# Redesigning a minibinder for an anti-sigma factor antagonist

The target is an anti-sigma factor antagonist from Cytophagales.

Target sequence: MVEISTKEEADYCLIEVNGEVDASSSIELDDAIKAALEKKLNLLIDLQKLDYISSAGLGVFISYLEEFKENERKMILFGLQPKVREVFEILGLQHIIKMVDTKSEGIDAV

Starting minibinder: MSVEEIVFMIVLNLAKEFENKEEFIEKLKEIGKENPEYAKILEAYIEFLEDENMGFFFEVLKRQ

In silico complex, binder last:
Amino acid sequence: MVEISTKEEADYCLIEVNGEVDASSSIELDDAIKAALEKKLNLLIDLQKLDYISSAGLGVFISYLEEFKENERKMILFGLQPKVREVFEILGLQHIIKMVDTKSEGIDAV
Amino acid sequence: MSVEEIVFMIVLNLAKEFENKEEFIEKLKEIGKENPEYAKILEAYIEFLEDENMGFFFEVLKRQ
Repeated sequence: MVEISTKEEADYCLIEVNGEVDASSSIELDDAIKAALEKKLNLLIDLQKLDYISSAGLGVFISYLEEFKENERKMILFGLQPKVREVFEILGLQHIIKMVDTKSEGIDAV
Repeated sequence: MSVEEIVFMIVLNLAKEFENKEEFIEKLKEIGKENPEYAKILEAYIEFLEDENMGFFFEVLKRQ
């Protein structure tokens, strides 16, 4: 089960993810990211309450990397819990996806 | 440099040399057999490279 909320700010869109991202709930994550990109907004994704991510969820983030780059917009993840961060780090994704610890660091990176 | 970072660098450099994902995966398997200290992490890359939900993963690795 996942709860995803989106807030538009002046300089960025904030997506908050609460719960678990699996094959079915990854669709909601995908829809939220796509909407931010269509509005040509920089994107912060709050993962502080993300408890589990499947390959479907990882695949969503990976699928947007080129498009954000081409649109000269940033997609920045923040607040990964240690166990979830470990999944990203096994595949070296911290070198490919912009990930920071806090919201303020994310805002500074926009 | 951690083992994860070493393997990441190996994976990135090799991905650029292969057009075919299946040949790339076979090379990673070969490296894992010859280097047991990398095997666990290479198996994770192989699992995700073979995963339908990670369809862009190979191309993303090649572009780094």

All structures here, and all verdicts on binding drawn from their interfaces, are computed rather than measured.

## Round 1: glutamate 4 to leucine, isoleucine 41 to leucine, alanine 44 to valine

These replacements are expected to leave affinity about where it was. Binder positions 4 and 41 only graze the target before and after. In the third helix, Val44 settles against the target's Ile90, while the binder's Phe48 loses touch with the target's Leu58, so a small gain may be offsetting a small loss. The starting sequence remains the working design.

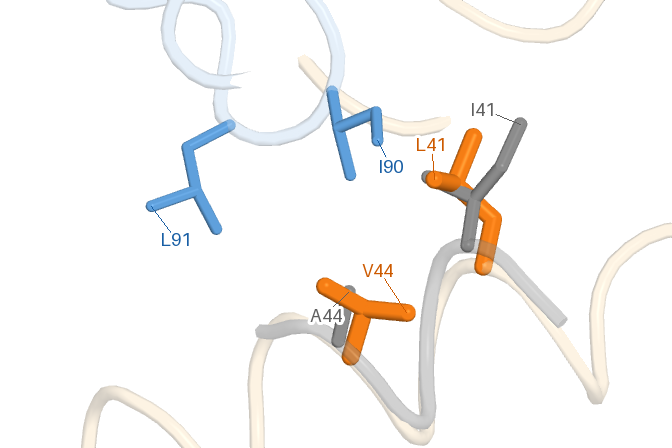
Alanine 44 to valine and isoleucine 41 to leucine near the target's Ile90 and Leu91, with old side chains gray, new ones orange and target residues blue. The close-ups each come from a single predicted structure, whose polar contacts are dashed; the text counts only contacts that most of the models share.

## Round 2: phenylalanine 8 to leucine, phenylalanine 48 to serine, asparagine 53 to lysine

This set is predicted to impair binding severely and is dropped. The binder's Phe8, in the first helix, lay against the target's Gly92, His95 and Ile96. Phe48 covered the target's Ser55, Leu58 and Leu91, and loop residue Asn53 met its Ser55 and Ala56. None of the new side chains holds a steady contact, and the binder's Val60 also leaves the target's Leu65 and Ile96. Removing two rings probably strips away much of the hydrophobic fit.

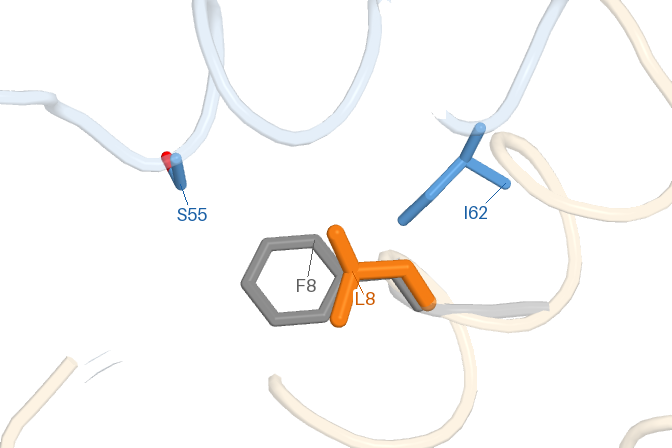
Phenylalanine 8 to leucine, with the old binder overlaid on the new pose and the target's Ser55 and Ile62 drawn.

## Round 3: glutamate 4 to lysine, glutamate 43 to asparagine, asparagine 53 to histidine

Together these are expected to enhance affinity, and the variant becomes the working design. His53 keeps only the contact with the target's Ala56, Lys4 merely brushes its Glu89, and position 43 stays off the interface. The visible gains lie elsewhere: the binder's Glu5 now hydrogen-bonds to the target's His95, and its Tyr45 adds a bond to the backbone of the target's Gly92. Removing two negative charges may also suit this acidic target, but no single replacement can take the credit.

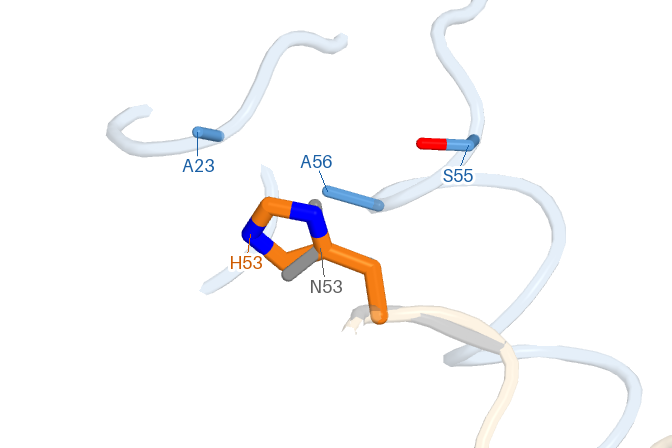
Asparagine 53 to histidine beside the target's Ala23, Ser55 and Ala56.

## Round 4: phenylalanine 48 to leucine, aspartate 51 to histidine, leucine 61 to alanine

A large reduction in affinity is expected, so the working design stands. The variant has no reliable placement on the target, which leaves only the old contacts to reason from. The binder's Asp51, in a loop, hydrogen-bonded to the target's Ser55, right beside the patch covered by Phe48. Changing both may undo that corner of the interface. Leu61 hardly reached the target.

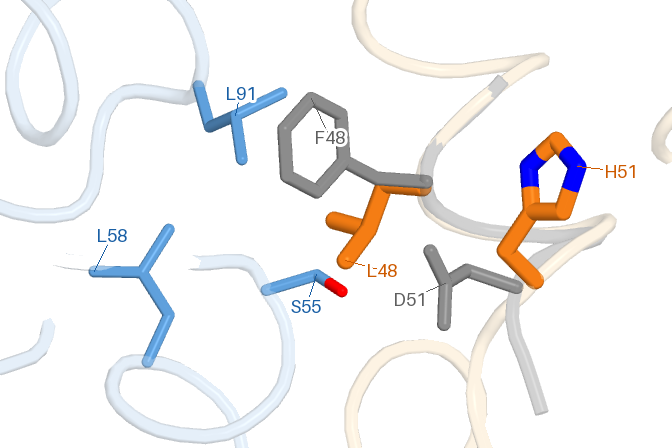
Phenylalanine 48 to leucine and aspartate 51 to histidine, overlaid on the earlier pose by the target's Ser55, Leu58 and Leu91.

## Round 5: glutamate 5 to isoleucine, tyrosine 45 to lysine, phenylalanine 48 to tyrosine

The prediction is that these greatly impair binding, and they are discarded. Tyr48 keeps the old ring's partners, but Ile5 cannot hydrogen-bond to the target's His95. Lys45 still bonds to the backbone of the target's Leu91, yet loses both the packing there and the bond to Gly92. The binder's Phe57 also shifts from the target's Leu91 to its Ile62. The losses at positions 5 and 45 look the likelier cause.

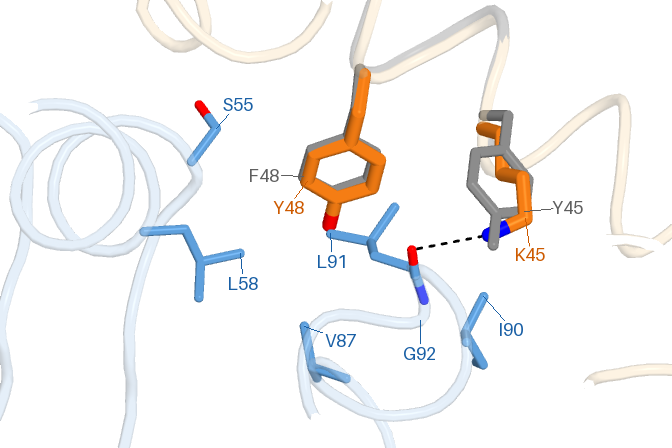
Phenylalanine 48 to tyrosine and tyrosine 45 to lysine near the target's Ser55, Leu58, Leu91 and Gly92.

## Round 6: phenylalanine 8 to glutamine, alanine 44 to tyrosine, phenylalanine 48 to methionine, histidine 53 to leucine

Affinity is expected to be sharply reduced, and none of the four is kept. The binder's position becomes uncertain. Flexible chains probably cannot reproduce the broad contact of its rings at 8 and 48, and a bulky Tyr44 may crowd the target's Ile90 and Leu91.

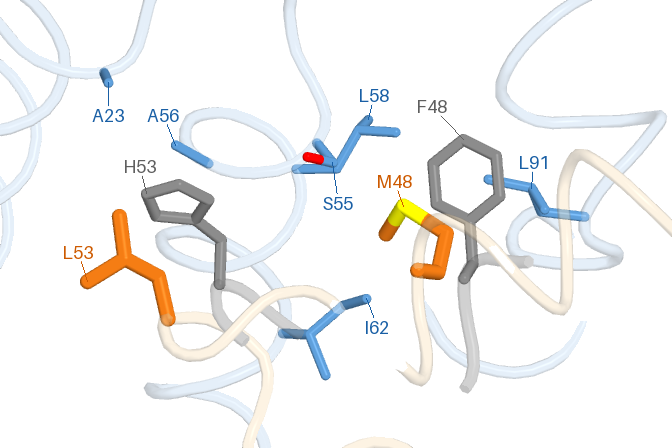
Phenylalanine 48 to methionine and histidine 53 to leucine by the target's Ser55, Ala56, Leu58 and Leu91.

## Round 7: glutamate 5 to arginine, isoleucine 41 to threonine, phenylalanine 48 to leucine, glutamine 64 to glycine

This variant is predicted to impair binding heavily and is set aside. No dependable complex emerges. Arg5 reverses the charge facing the target's His95, Leu48 removes a ring, and glycine leaves no side chain where the binder's terminal Gln64 met the target's Ile96. Any of these could contribute.

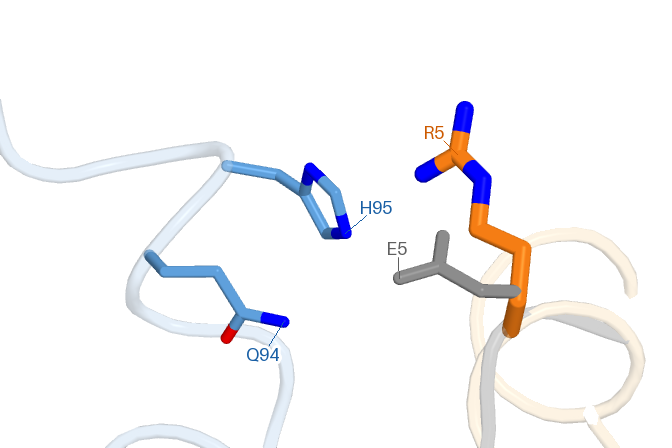
Glutamate 5 to arginine, overlaid on the earlier pose next to the target's Gln94 and His95.

## Round 8: asparagine 20 to threonine, histidine 53 to alanine, arginine 63 to asparagine

Little change in binding is predicted, and the working design stays. Binder position 20 is away from the interface, and Ala53 still meets the target's Ala56, so a small side chain seems enough there. In the fourth helix, Asn63 gives up arginine's salt bridge to the target's Glu66, which suggests that this bridge is dispensable.

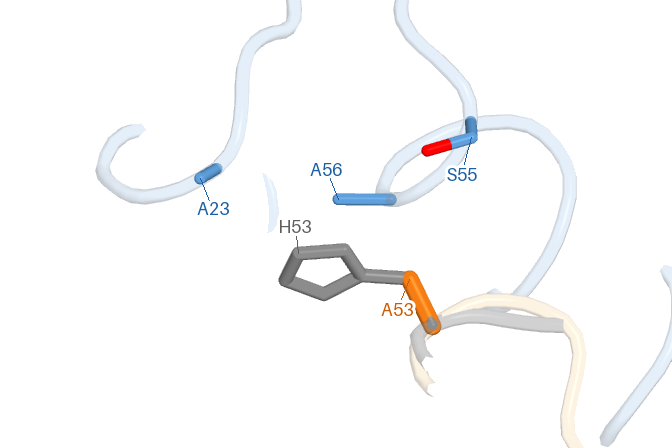
Histidine 53 to alanine near the target's Ala23, Ser55 and Ala56.

## Round 9: lysine 4 to leucine, glutamate 5 to lysine, tyrosine 45 to serine, phenylalanine 48 to tryptophan

These four are expected to reduce affinity drastically, and none carries forward. Without a trustworthy pose, the reasons are inferred. Ser45 is probably too short to reach the target's Leu91 and Gly92 as tyrosine did, Lys5 removes the acid paired with its His95, and Trp48 may be too wide for phenylalanine's spot.

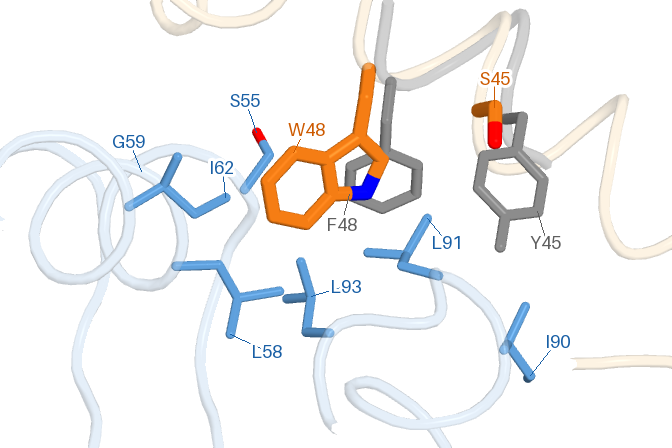
Phenylalanine 48 to tryptophan and tyrosine 45 to serine among the target's Ser55, Leu58, Ile90 and Leu91.

## Round 10: alanine 44 to valine, phenylalanine 48 to tyrosine, leucine 61 to isoleucine, arginine 63 to asparagine

Predicted binding holds roughly steady, so the working design is unchanged. Val44 again rests on the target's Ile90, and Tyr48 keeps the target's Ser55 and Leu91 but not Leu58. Ile61 drifts out of contact, and the bridge to the target's Glu66 goes. Tyrosine thus appears acceptable at 48, which supports looking to the other replacements to explain round 5.

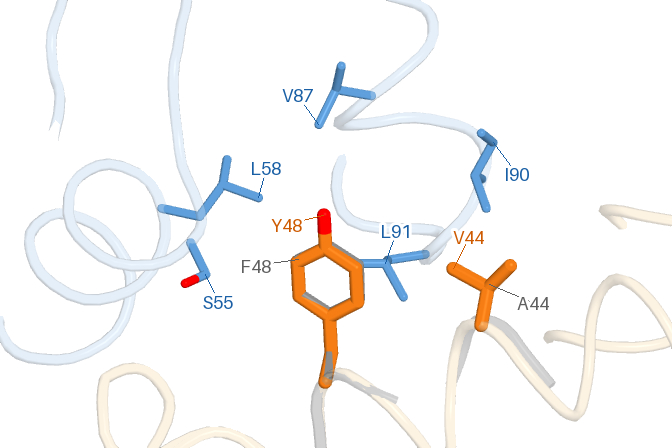
Phenylalanine 48 to tyrosine and alanine 44 to valine with the target's Ser55, Leu58, Ile90 and Leu91.

## Round 11: phenylalanine 8 to valine, phenylalanine 48 to tyrosine, histidine 53 to tryptophan, arginine 63 to histidine

Here the replacements are predicted to impair binding badly and are not retained. The binder finds no convincing position. Since Tyr48 and the loss of Arg63 were tolerated before, suspicion falls on Val8, probably too small to span the target's Gly92, His95 and Ile96, and on bulky Trp53.

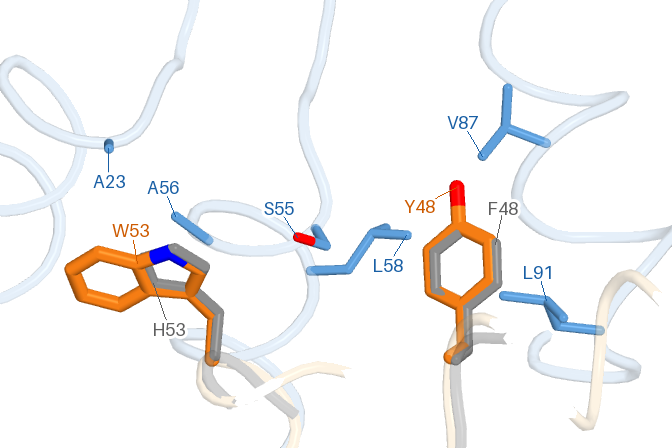
Phenylalanine 48 to tyrosine and histidine 53 to tryptophan near the target's Ser55, Ala56, Leu58 and Leu91.

## Round 12: phenylalanine 8 to leucine, methionine 54 to phenylalanine, valine 60 to isoleucine

Although all three stay hydrophobic, they are expected to reduce affinity steeply and are dropped. The pose is unresolved. The binder's Met54 reached from a loop to the target's Ser55, Leu58 and Ile62, while its Val60 fitted against the target's Ile62, Leu65 and Ile96. Bulkier residues may not fit these spaces, though losing the ring at 8 could be enough.

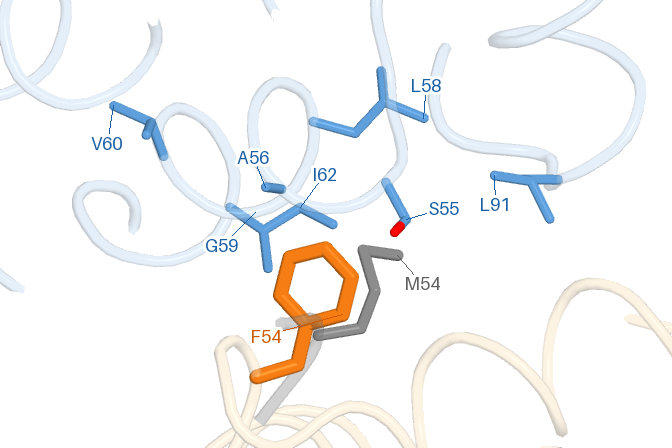
Methionine 54 to phenylalanine among the target's Ser55, Leu58, Gly59 and Ile62.

## Round 13: phenylalanine 56 to threonine, phenylalanine 57 to methionine, valine 60 to leucine, glutamine 64 to alanine

Binding is predicted to be seriously impaired, leaving the working design in place. These positions, along the binder's fourth helix and tail, met the target's Ser63, Leu91, Ile62, Leu65 and Ile96. Reshaping them all at once plausibly spoils the helix's fit, but the modelled complex is too uncertain to show how.

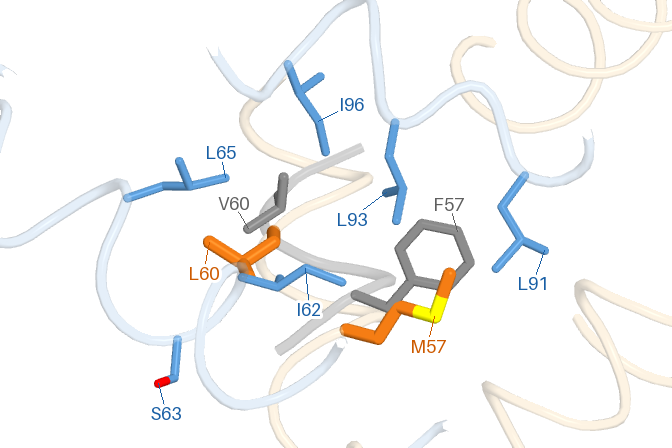
Valine 60 to leucine and phenylalanine 57 to methionine by the target's Ile62, Leu65, Leu91 and Ile96.

## Round 14: phenylalanine 8 to tyrosine, isoleucine 31 to valine, phenylalanine 56 to lysine, arginine 63 to lysine

This combination is predicted to improve binding and becomes the working design. Tyr8 keeps a ring against the target's Gly92, His95 and Ile96, Lys56 still meets its Ser63, and Lys63 preserves the bridge to its Glu66. Val31 is off the interface. These unchanged partners do not explain the gain. Elsewhere, though, the new design has the binder's Lys4 in a salt bridge with the target's Glu86, and its Glu5 also bonding to the target's Gln94.

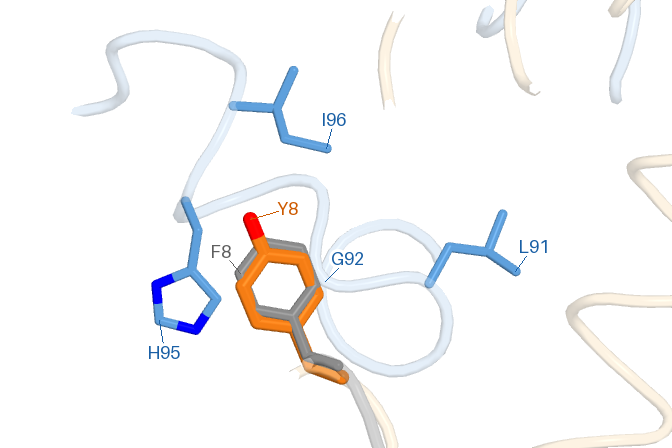
Phenylalanine 8 to tyrosine against the target's Leu91, Gly92, His95 and Ile96.

## Round 15: glutamate 5 to aspartate, asparagine 13 to arginine, phenylalanine 18 to glutamate

Affinity is expected to stay much the same, and the replacements are not adopted. The shorter Asp5 loses the bond to the target's Gln94 and the packing on His95, but still hydrogen-bonds to that histidine, which may be the part that matters. Binder positions 13 and 18 make no lasting contact.

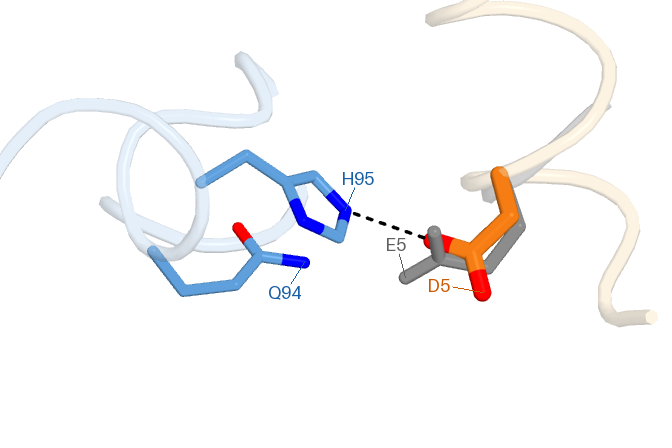
Glutamate 5 to aspartate beside the target's Gln94 and His95.

## Round 16: glutamate 5 to arginine, tyrosine 45 to alanine, phenylalanine 57 to threonine, glutamine 64 to arginine

The expected result is greatly reduced affinity, so the working design stays. The binder cannot be placed with any certainty. Its Tyr45 and Phe57 both lay against the target's Leu91, and two small residues probably leave that leucine poorly covered. The acid at binder position 5 is gone too.

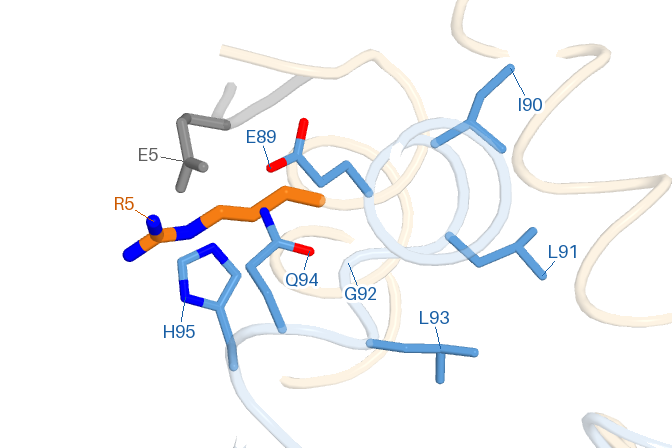
Glutamate 5 to arginine, overlaid on the earlier pose along the target's Glu89 to His95.

## Round 17: glutamate 5 to glutamine, tyrosine 8 to phenylalanine, phenylalanine 48 to leucine, lysine 56 to arginine

These mild-looking replacements are predicted to impair binding profoundly and are discarded. No credible pose remains. Phe8 served in earlier working designs and Arg56 keeps its charge, so the likelier causes are the binder's neutral Gln5 and its Leu48, which also featured in rounds 4 and 7.

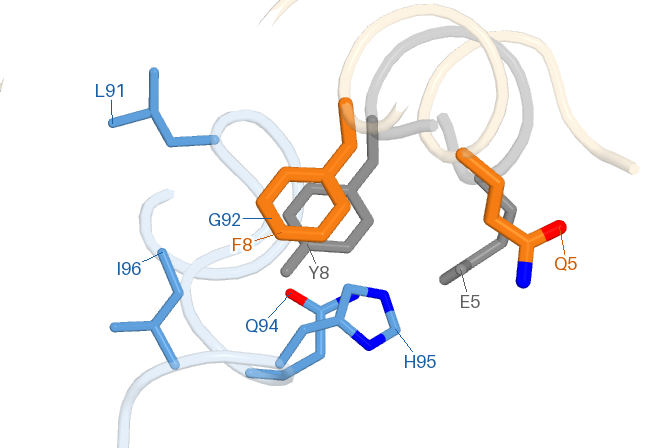
Tyrosine 8 to phenylalanine and glutamate 5 to glutamine near the target's Gly92, Gln94, His95 and Ile96.

## Round 18: lysine 4 to tyrosine, tyrosine 45 to arginine, glutamine 64 to asparagine

The trio is expected to reduce affinity substantially and is not kept. Again the placement is unreliable. Tyr4 cannot form a salt bridge with the target's Glu86, and Asn64 has less reach toward its Ile96. Arg45 can donate hydrogen bonds but, like lysine in round 5, probably cannot match a ring's packing on the target's Leu91.

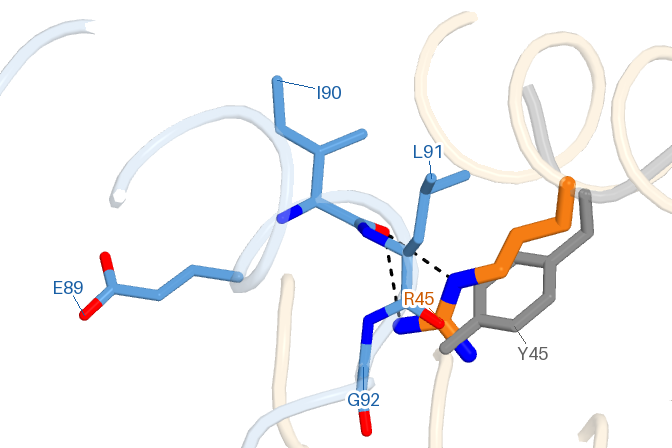
Tyrosine 45 to arginine beside the target's Glu89, Ile90, Leu91 and Gly92.

## Round 19: alanine 44 to lysine, lysine 56 to methionine, lysine 63 to arginine

No appreciable change in binding is predicted, and the working design stands. Each binder position keeps its target partner: Lys44 meets Ile90, Met56 meets Ser63, and Arg63 bridges to Glu66. Methionine's showing suggests that position 56 does not need a charge.

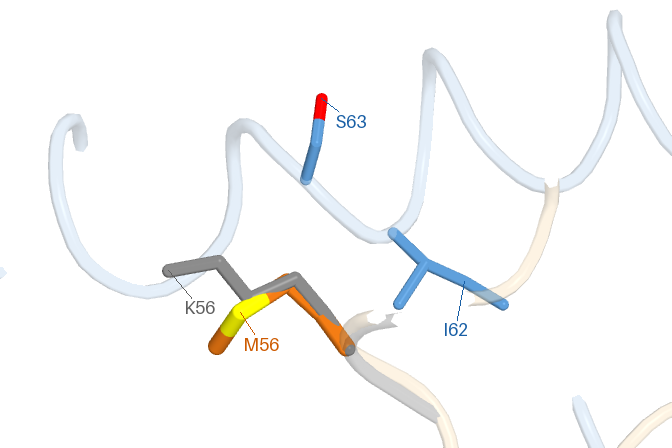
Lysine 56 to methionine next to the target's Ile62 and Ser63.

## The final design

The best design is the one from round 14, which also carries the replacements of round 3. It is predicted to bind better than the starting minibinder, and its interface is modelled with confidence.

Final sequence: MSVKEIVYMIVLNLAKEFENKEEFIEKLKEVGKENPEYAKILNAYIEFLEDEHMGKFFEVLKKQ

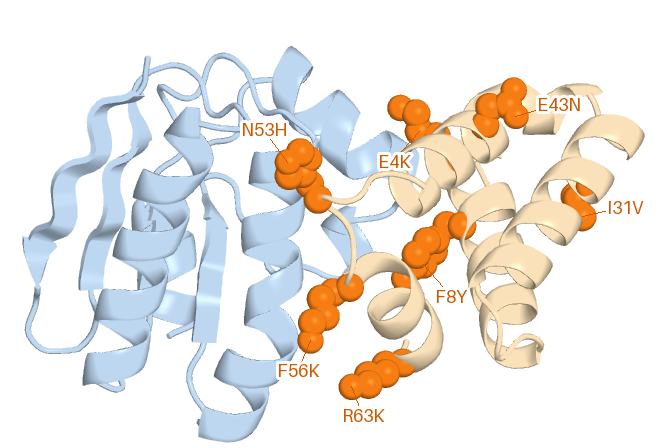
The final complex, with the target pale blue, the binder pale orange and side chains that differ from the start as orange spheres.

## What this target wants from a binder

The predictions favor aromatic cover for the target's hydrophobic patch around Leu58, Ile62, Leu91 and Ile96. On the binder, that means phenylalanine or tyrosine at 8 and 48, phenylalanine at 57, and tyrosine at 45, where one side chain supplies both packing and hydrogen bonds to the target's backbone. Met54 and Val60 complete the hydrophobic surface.

Around that core, they favor an acid at binder position 5 facing the target's His95, with Asp51 and Gln64 left in place. The binder's Lys4 and Lys63 pair with the target's Glu86 and Glu66, although the second bridge appears optional. Binder positions 44, 53 and 56 each accept more than one kind of side chain.

The changes to avoid are removing the rings at 8, 45, 48 or 57, losing the acid at 5, and adding bulk at 48, 54 or 60 beyond a tyrosine at 48. Each came with a large predicted loss, but always alongside other replacements, so these are patterns across variants rather than isolated effects.